Editing a nanobody against a DUF1127 domain-containing protein

The surface that the nanobody covers on this DUF1127 domain-containing protein from Paracoccaceae is made of helices and their adjoining loops. Leucine, isoleucine and alanine side chains lie there among charged ones, mostly acidic.

Target sequence: MTIVTDFNVTTPSFGAALTARWTALREQMAKRALYRKTLSELQCLTGRELADLGIHRSAIRGIAYEAAFGE

Starting nanobody: EVQLVESGGGLVQPGGSLRLSCAASGFNLRYFANSWVRQAPGKGLEWIGRITLKDNPAYNPSLKSLVTISRDNSKNTLYLQMNSLRAEDTATYYCARGSLVALGPDPGDFDYWGQGTTVTVSS

Modelled complex:
């Protein structure tokens, strides 16, 4: 018995590639959300609270960036 | 992706010492409040301590004399040194990530957990 396969049976893993792109987008959106949350939380702290964490107020944006996008 | 992987657990004799490791990937440990938490069989979660950016760990007062938390930023790895181990220290030990501002012992404040490493203290 001979089965004729059309062009679509040999289709590359298009769905896997599309899934990978959406996963990367979701990860980037999660990192942006983490950045905003971390920055907002640090901005609400007093100078003493920041000092207890070892953070200078001028470093808050850099710390939030590294927390969210580091590595 | 964010991952925490604990290691170093095993069987140890009473009075012995053990150092656990928690390798982090997908984020920089330095910029979070990272905790060790344990769970004895059939028991609830018990917070052990945390370390933050300042590198000055805080501990559960009932465990402070037995444990030391440290971090190696170049290896992105958290450590738990335990000494004078007793049978009641038998538990699964987890590392967990929290926000720099969420410094309480509440497990609900942690957004990522490792799978845990089991420590058994028995003769």
């Amino acid at each position: 018995m001979t089965i004729v396969t059309d062009f679509n049976v040999t289709t590359p893993s298009f769905g896997a590639a599309l899934t990978a792109r959406w996963t990367a987008l979701r990860e980037q959106m999660a990192k942006r959300a983490l950045y905003r949350k971390t920055l907002s939380e640090l901005q609400c702290l007093t100078g003493r609270e920041l000092a207890d964490l070892g953070i200078h107020r001028s470093a808050i944006r850099g710390i939030a960036y590294e927390a969210a996008f580091g590595e | 992706e964010v991952q925490l992987v604990e290691s170093g657990g095993g069987l140890v004799q009473p009075g012995g010492s053990l150092r656990l490791s928690c390798a982090a990937s997908g984020f920089n440990l330095r910029y979070f409040a990272n905790s060790w938490v344990r769970q004895a069989p059939g028991k609830g979660l018990e917070w052990i301590g945390r370390i933050t950016l300042k590198d000055n760990p805080a501990y559960n007062p009932s465990l402070k004399s037995l444990v030391t938390i440290s971090r190696d930023n170049s290896k992105n790895t958290l450590y738990l040194q335990m000494n004078s181990l007793r049978a009641e220290d038998t538990a699964t030990y987890y590392c967990a990530r929290g926000s720099l501002v969420a410094l309480g012992p509440d497990p609900g404040d942690f957004d990522y957990w490792g799978q845990g490493t089991t420590v058994t203290v028995s003769s």

Every structure and every effect on binding here comes from computational prediction, not measurement. Numbering runs sequentially along each chain and follows no antibody scheme. At each step a script edits the baseline, meaning the best design so far. Edits always refer to the binder, whose binding loops are CDR1, CDR2 and CDR3.

Step 1. Basically, Tyr31→Asn pushes predicted binding sharply downward. In the baseline, this CDR1 tyrosine rests against target Glu66 and Ala67. With asparagine, the binder has no reliable placement on the target. The short amide presumably cannot replace the broad surface that the ring lays against the helix, and tyrosine stays.

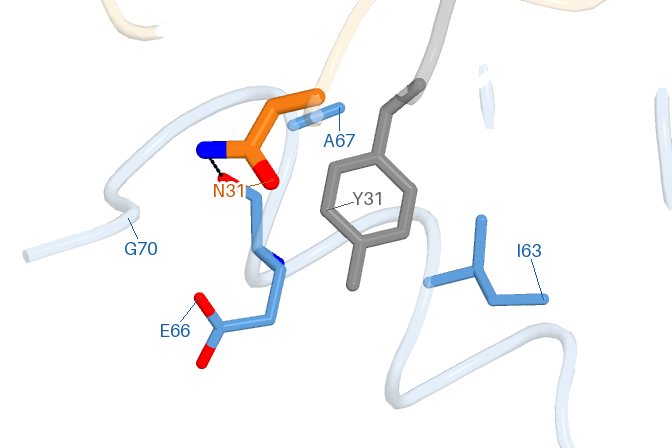
Tyr31→Asn near target Ile63, Glu66, Ala67 and Gly70, with the old side chain gray, the new one orange and target residues blue. Throughout, dashed lines are the polar contacts of just the one model drawn; a bond that most other predictions lack is treated as absent in the text.

Step 2. Predicted affinity following Ser99→Lys falls far below the baseline. The CDR3 serine makes a hydrogen bond to target Glu41, whereas the lysine variant yields no trustworthy complex. A positive charge might seem a natural partner for glutamate, but lysine may be too long for a space that suits a small hydroxyl. The edit is dropped.

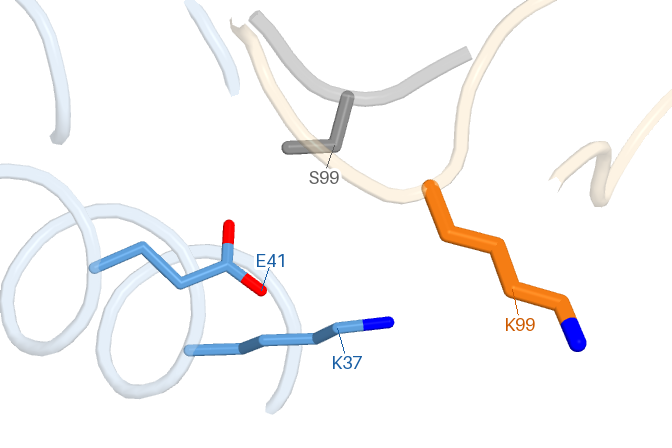
Ser99→Lys beside target Lys37 and Glu41.

Step 3. Leu100→Ile is predicted to leave the binder holding the target more tightly. The CDR3 leucine only grazes target Leu53, Ile55 and Ile63, while isoleucine settles against target Leu42. The two side chains are equal in size, so the gain probably comes from shape: isoleucine branches nearer the backbone and presents its hydrophobic bulk differently. Ile100 joins the baseline.

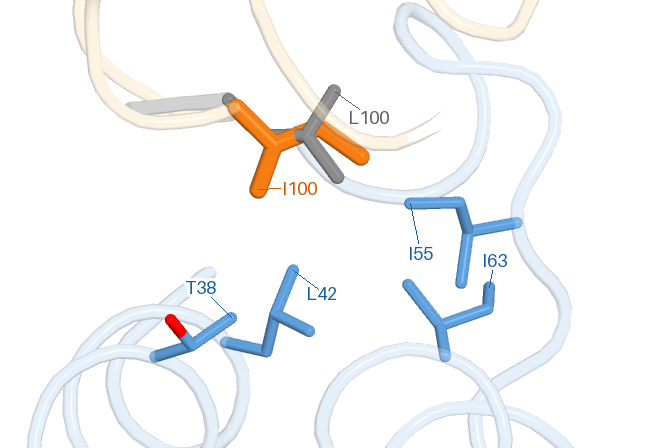
Leu100→Ile among target Thr38, Leu42, Ile55 and Ile63.

Step 4. Phe32→Lys pushes modelled binding steeply downward. The CDR1 phenylalanine covers target Leu34 and Ala67, and after the edit no dependable binding arrangement emerges. Those nonpolar residues offer nothing to offset the cost of burying a charge, which is a likely reason for the loss. Phe32 is retained.

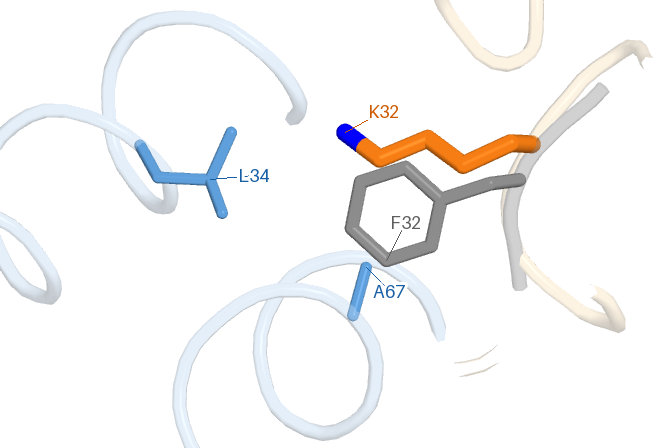
Phe32→Lys next to target Leu34 and Ala67.

Step 5. Computed affinity following Ile100→Leu/Gly104→Ser/Pro105→Asp decreases relative to the baseline. Binder position 100 gives up target Leu42 and again just brushes target Leu53, Ile55 and Ile63. Positions 104 and 105, also in CDR3, have no lasting contact before or after. Elsewhere, binder Lys54 gains a hydrogen bond to the backbone of target Ala51, and binder Val101 reaches target Leu42, without making up the difference. Undoing step 3 plausibly contributes, and none of the edits is kept.

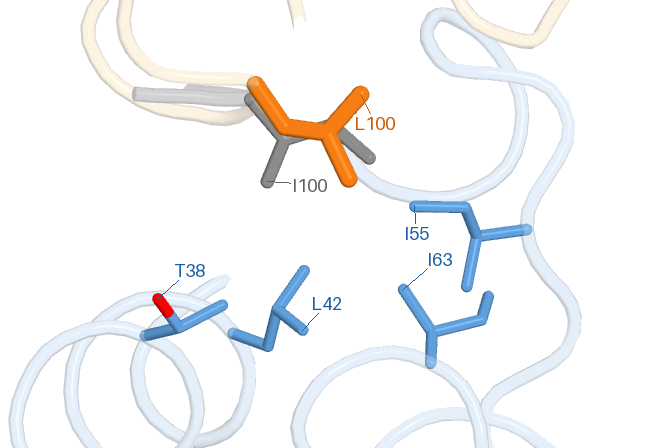
Ile100→Leu with target Thr38, Leu42, Ile55 and Ile63.

Step 6. Tyr31→Arg/Lys54→Ala/Leu103→Trp is expected to leave the binder attached far less tightly. In the current baseline, Tyr31 lies against target Ile63, Glu66 and Ala67, while Lys54 in CDR2 and Leu103 in CDR3 both meet target Leu53. The variant cannot be placed with confidence and is discarded. Since all three loops change at contact positions, no single edit can take the blame.

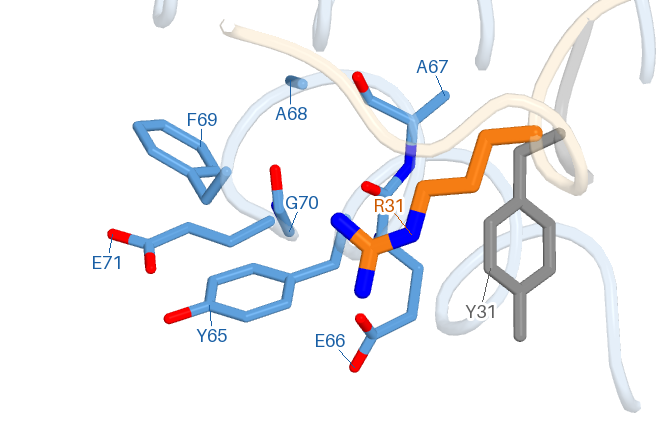
Tyr31→Arg, with the variant laid onto the earlier design's pose, near target residues Tyr65 through Glu71.

Step 7. Basically, Phe32→Lys/Ile100→Leu/Gly108→Asp drives predicted binding far down. The edits remove the ring on target Leu34 and Ala67 and the isoleucine on target Leu42, while binder Gly108 in CDR3 has no regular partner to lose. The resulting complex is uncertain. Lysine at 32 does comparable damage alone in step 4 and may be explanation enough. The baseline stands.

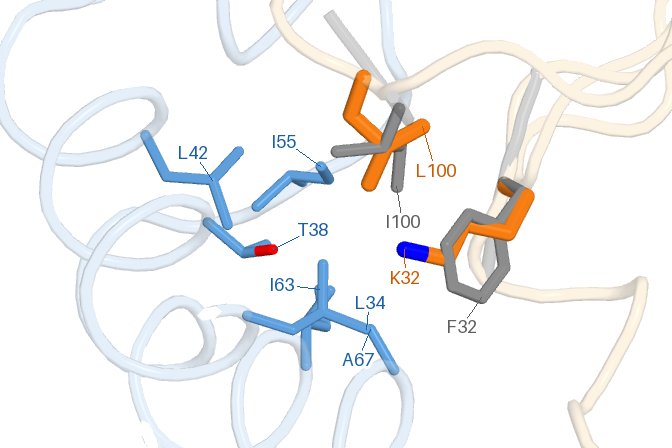
Ile100→Leu and Phe32→Lys, superimposed on the earlier design's pose, with target Leu34, Leu42, Ile55, Ile63 and Ala67.

Step 8. Modelled affinity following Thr52→Ile/Asp55→Arg/Ile100→Leu decreases greatly. Binder Thr52 and Asp55, in CDR2, do not steadily touch the target, so the only packing directly edited is that of Ile100 on target Leu42. Even so, no convincing complex forms. The contacts do not explain so large a loss, and the set is dropped.

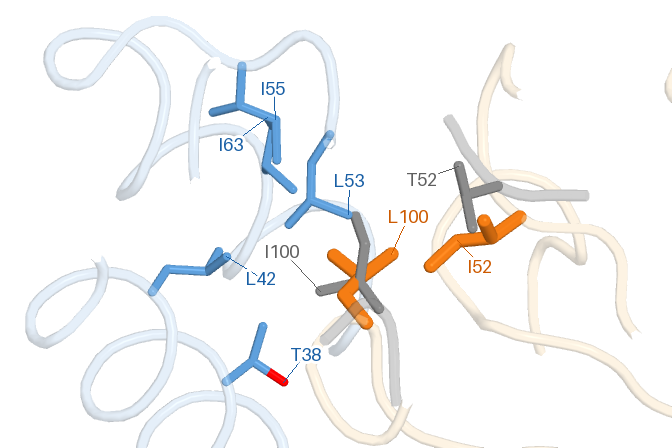
Ile100→Leu and Thr52→Ile near target Thr38, Leu42, Leu53, Ile55 and Ile63.

Step 9. In the prediction, Phe32→Ile/Leu53→Ile/Leu103→Met leaves the binder with a much looser hold. Beforehand, binder Phe32 sits on target Leu34 and Ala67, binder Leu53 on target Ile55, and binder Leu103 on target Leu53. Afterwards the binder's position is unresolved. Every replacement is hydrophobic, which suggests that shape also matters at one or more of these sites. The baseline is unchanged.

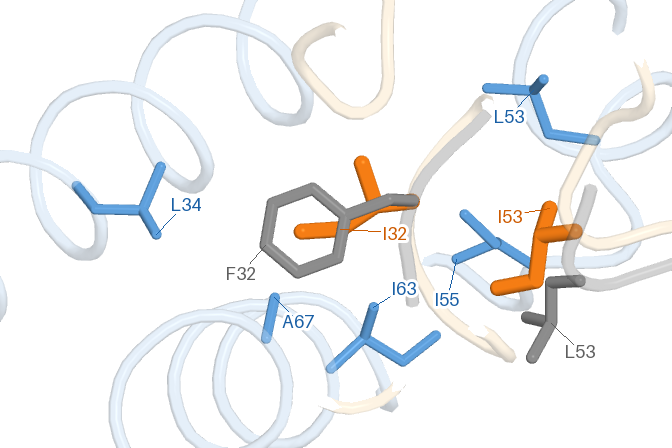
Binder edits Leu53→Ile and Phe32→Ile with target Leu34, Leu53, Ile55, Ile63 and Ala67.

Step 10. Val101→His pushes computed binding downward. The CDR3 valine nestles against target Glu41 and Leu45. Histidine still touches Glu41 and adds a hydrogen bond to it, but the Leu45 contact disappears, as does the hydrogen bond from binder Ser99 to Glu41. The edit appears to trade one polar bond for another while sacrificing nonpolar packing, so valine remains.

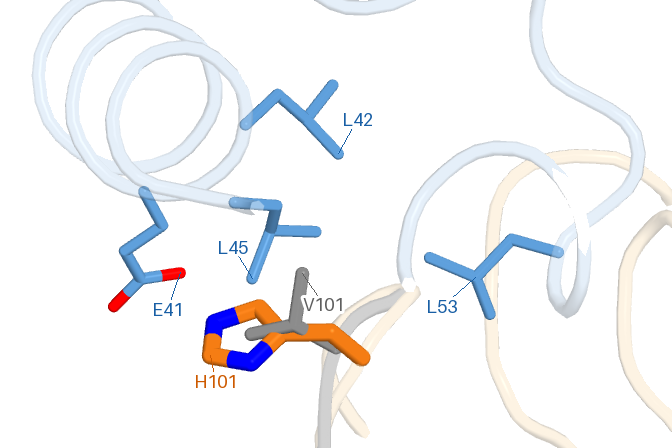
Val101→His beside target Glu41, Leu42, Leu45 and Leu53.

Step 11. Predicted affinity following Gly104→Ser is roughly maintained. Neither residue engages the target consistently from this CDR3 position, which probably leaves room for a small side chain. Binder Val101 picks up target Leu42 with no evident benefit, and the baseline keeps glycine.

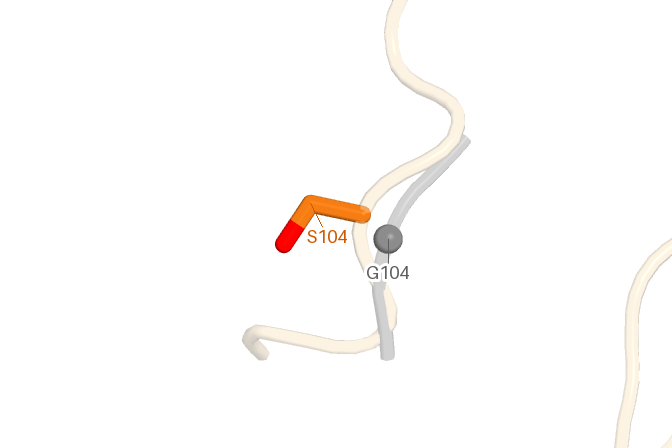
Gly104→Ser, with no target residue close enough to be drawn.

Step 12. Tyr31→Ser is expected to leave the binder holding on less tightly. Where tyrosine spans target Ile63, Glu66 and Ala67, serine reaches only Ala67. Binder Asn28 gains a hydrogen bond to the backbone of target Glu71, which may help explain why the loss is milder than with asparagine at 31. The ring's wider coverage still seems preferable, and the edit is not kept.

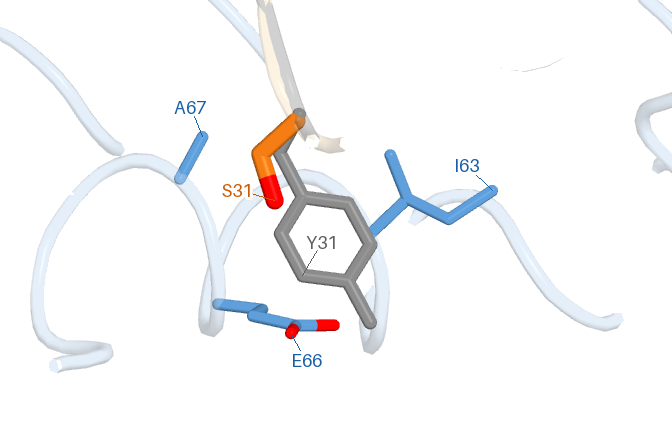
Tyr31→Ser facing target Ile63, Glu66 and Ala67.

Step 13. Basically, Tyr31→His sends modelled binding sharply downward. Tyrosine's packing against target Ile63, Glu66 and Ala67 gives way to a complex too uncertain to interpret. A smaller, more polar aromatic ring is apparently no substitute. Size alone cannot be the reason, since the still smaller serine does less harm. Tyr31 stays.

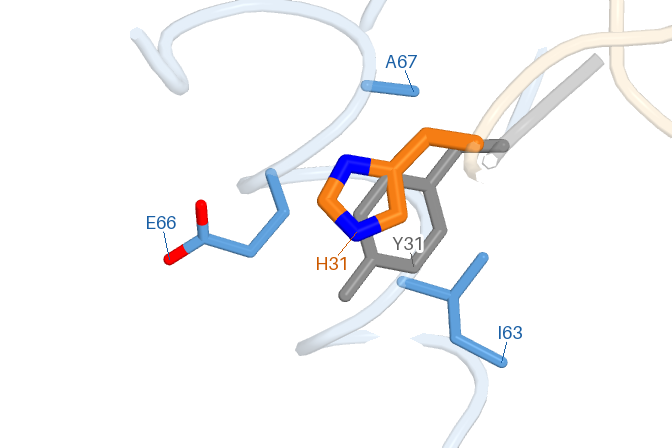
Tyr31→His alongside target Ile63, Glu66 and Ala67.

Step 14. Computed affinity following Leu53→Phe increases over the baseline. The binder's CDR2 leucine touches target Ile55. Phenylalanine keeps that contact and extends to target Gly54 and Ile63. Its broad, flat ring probably suits this spot because it can lie close to a glycine while bridging the isoleucines of the loop and the helix. Phe53 is carried forward with Ile100.

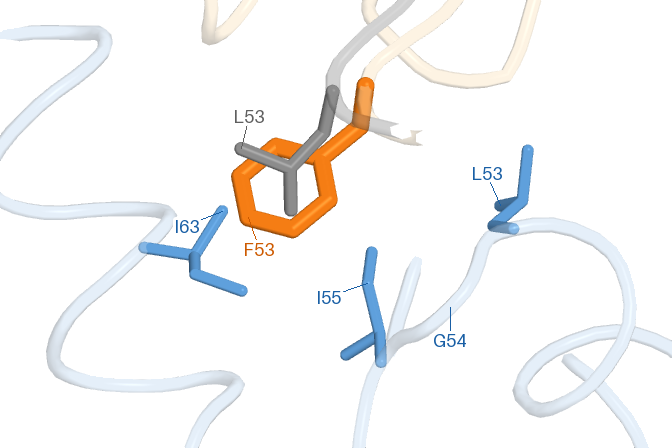
Binder edit Leu53→Phe with target Leu53, Gly54, Ile55 and Ile63.

Step 15. Tyr31→Lys is predicted to leave the binder far more weakly bound. With the ring gone from target Ile63, Glu66 and Ala67, no reliable fit is found. Lysine could in principle pair with Glu66, but this site seems to reward tyrosine's packing more than an opposite charge. The edit is discarded.

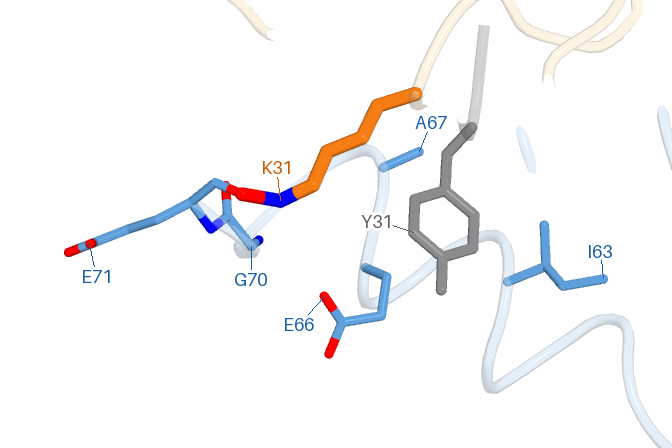
Tyr31→Lys near target Ile63, Glu66, Ala67, Gly70 and Glu71.

Step 16. Gly104→Ser, now on the baseline containing Phe53, moves predicted binding essentially nowhere. As in step 11, the position has no stable contact with either side chain, and binder Val101 gains target Leu42. An added contact need not mean a better design, and glycine remains.

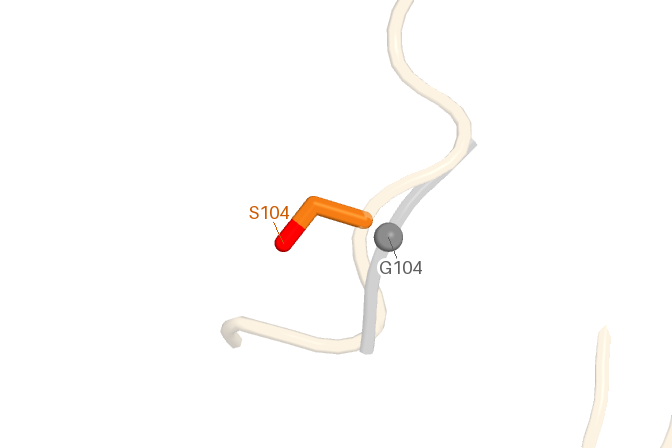
Gly104→Ser, with no target residue near enough to appear.

Step 17. Modelled affinity following Gly26→His/Asp55→Gly/Ala102→Asn rises above the baseline. In CDR1, Gly26 skims target Gly70 and Glu71, and histidine skims only Gly70. Binder positions 55 in CDR2 and 102 in CDR3 have no persistent contact in either form. Binder Val101 gains target Leu42, but that also happens in steps 11 and 16 without improvement. The contacts therefore leave the gain unexplained, and the edits enter the baseline as a group.

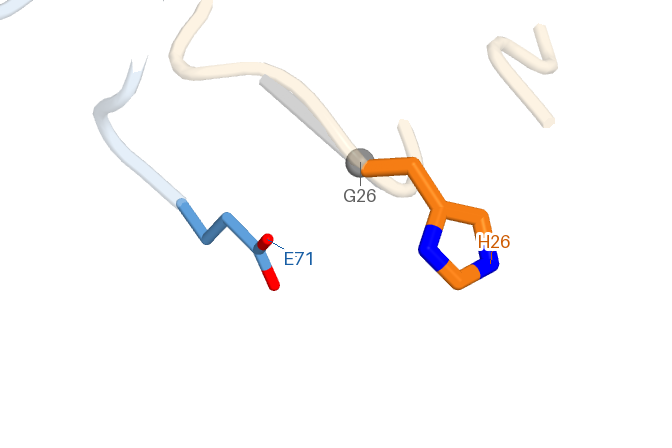
Gly26→His near target Glu71.

Step 18. Phe53→Arg/Lys54→Tyr/Ser99→Trp is expected to leave the binder gripping much less tightly. In the baseline, Phe53 covers target Ile55 and Ile63, Lys54 lies along target Leu53 and Gly54, and Ser99 hydrogen-bonds to target Glu41. The variant has no credible placement and is dropped. Charge on a hydrophobic patch and bulk in place of serine are both plausible causes, but the edits cannot be separated.

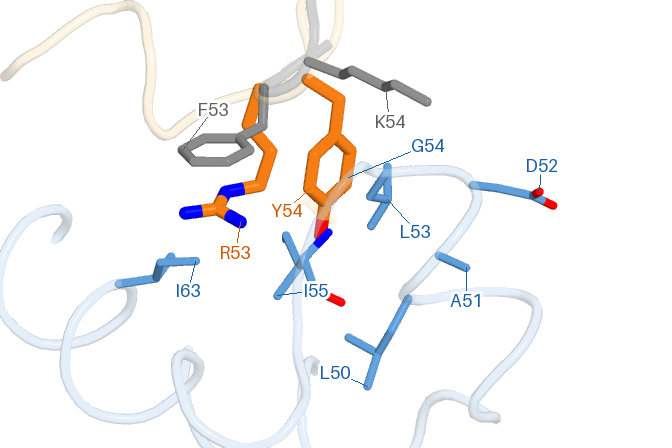
Phe53→Arg and Lys54→Tyr, overlaid on the earlier design's pose, with target Leu50 through Ile55 and Ile63.

Step 19. Basically, Phe53→Leu pushes predicted binding downward. Leucine keeps target Ile55 but no longer reaches target Ile63. This mirrors step 14 and supports the inference that the ring helps by spanning both isoleucines. Phenylalanine stays.

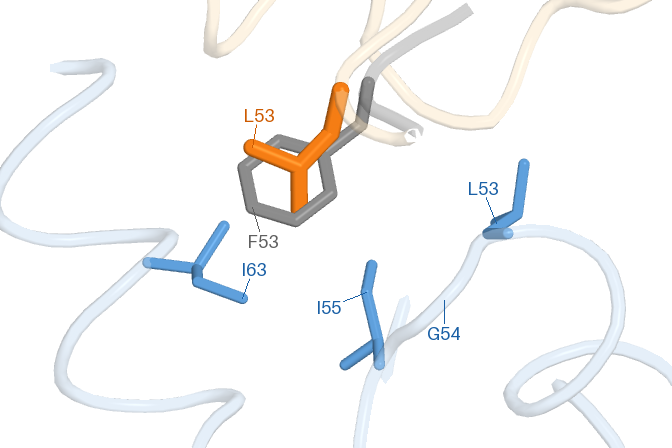
Phe53→Leu beside target Leu53, Gly54, Ile55 and Ile63.

The best design overall is the one from step 17, which carries Gly26→His/Leu53→Phe/Asp55→Gly/Leu100→Ile/Ala102→Asn. Its predicted binding is far better than that of the starting nanobody, and its interface is modelled with confidence.

Final nanobody: EVQLVESGGGLVQPGGSLRLSCAASHFNLRYFANSWVRQAPGKGLEWIGRITFKGNPAYNPSLKSLVTISRDNSKNTLYLQMNSLRAEDTATYYCARGSIVNLGPDPGDFDYWGQGTTVTVSS

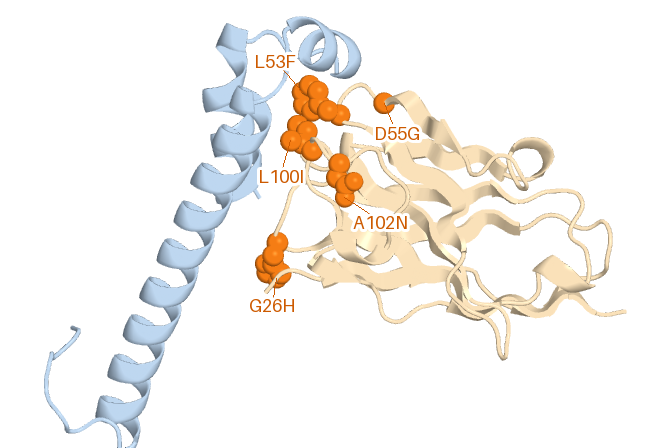
The whole final complex, with the target pale blue, the binder pale orange and side chains that differ from the start as orange spheres.

Against this target, the predictions favor closely fitted hydrophobic packing from all three loops. In CDR1, that means Tyr31 across target Ile63, Glu66 and Ala67, and Phe32 over target Leu34 and Ala67. In CDR2, Phe53 is preferred to leucine for bridging target Ile55 and Ile63. In CDR3, the preference is for branched Ile100 on target Leu42 and Ile55, compact Val101 on target Glu41, Leu42 and Leu45, and the small hydroxyl of Ser99 bonded to target Glu41. Binder Lys54 and Leu103 both meet target Leu53, although neither is tested alone. Nor are binder His26, Gly55 and Asn102, which help as a set.

The predictions disfavor replacing binder Tyr31 with asparagine, serine, histidine or lysine, putting lysine at 32 or 99, and putting histidine at 101. Position 104 accepts glycine or serine about equally. Despite the target's glutamates, no variant that introduces lysine or arginine improves predicted binding. The favored binder keeps its aromatic rings and branched side chains on the nonpolar patches, with a small polar partner for target Glu41.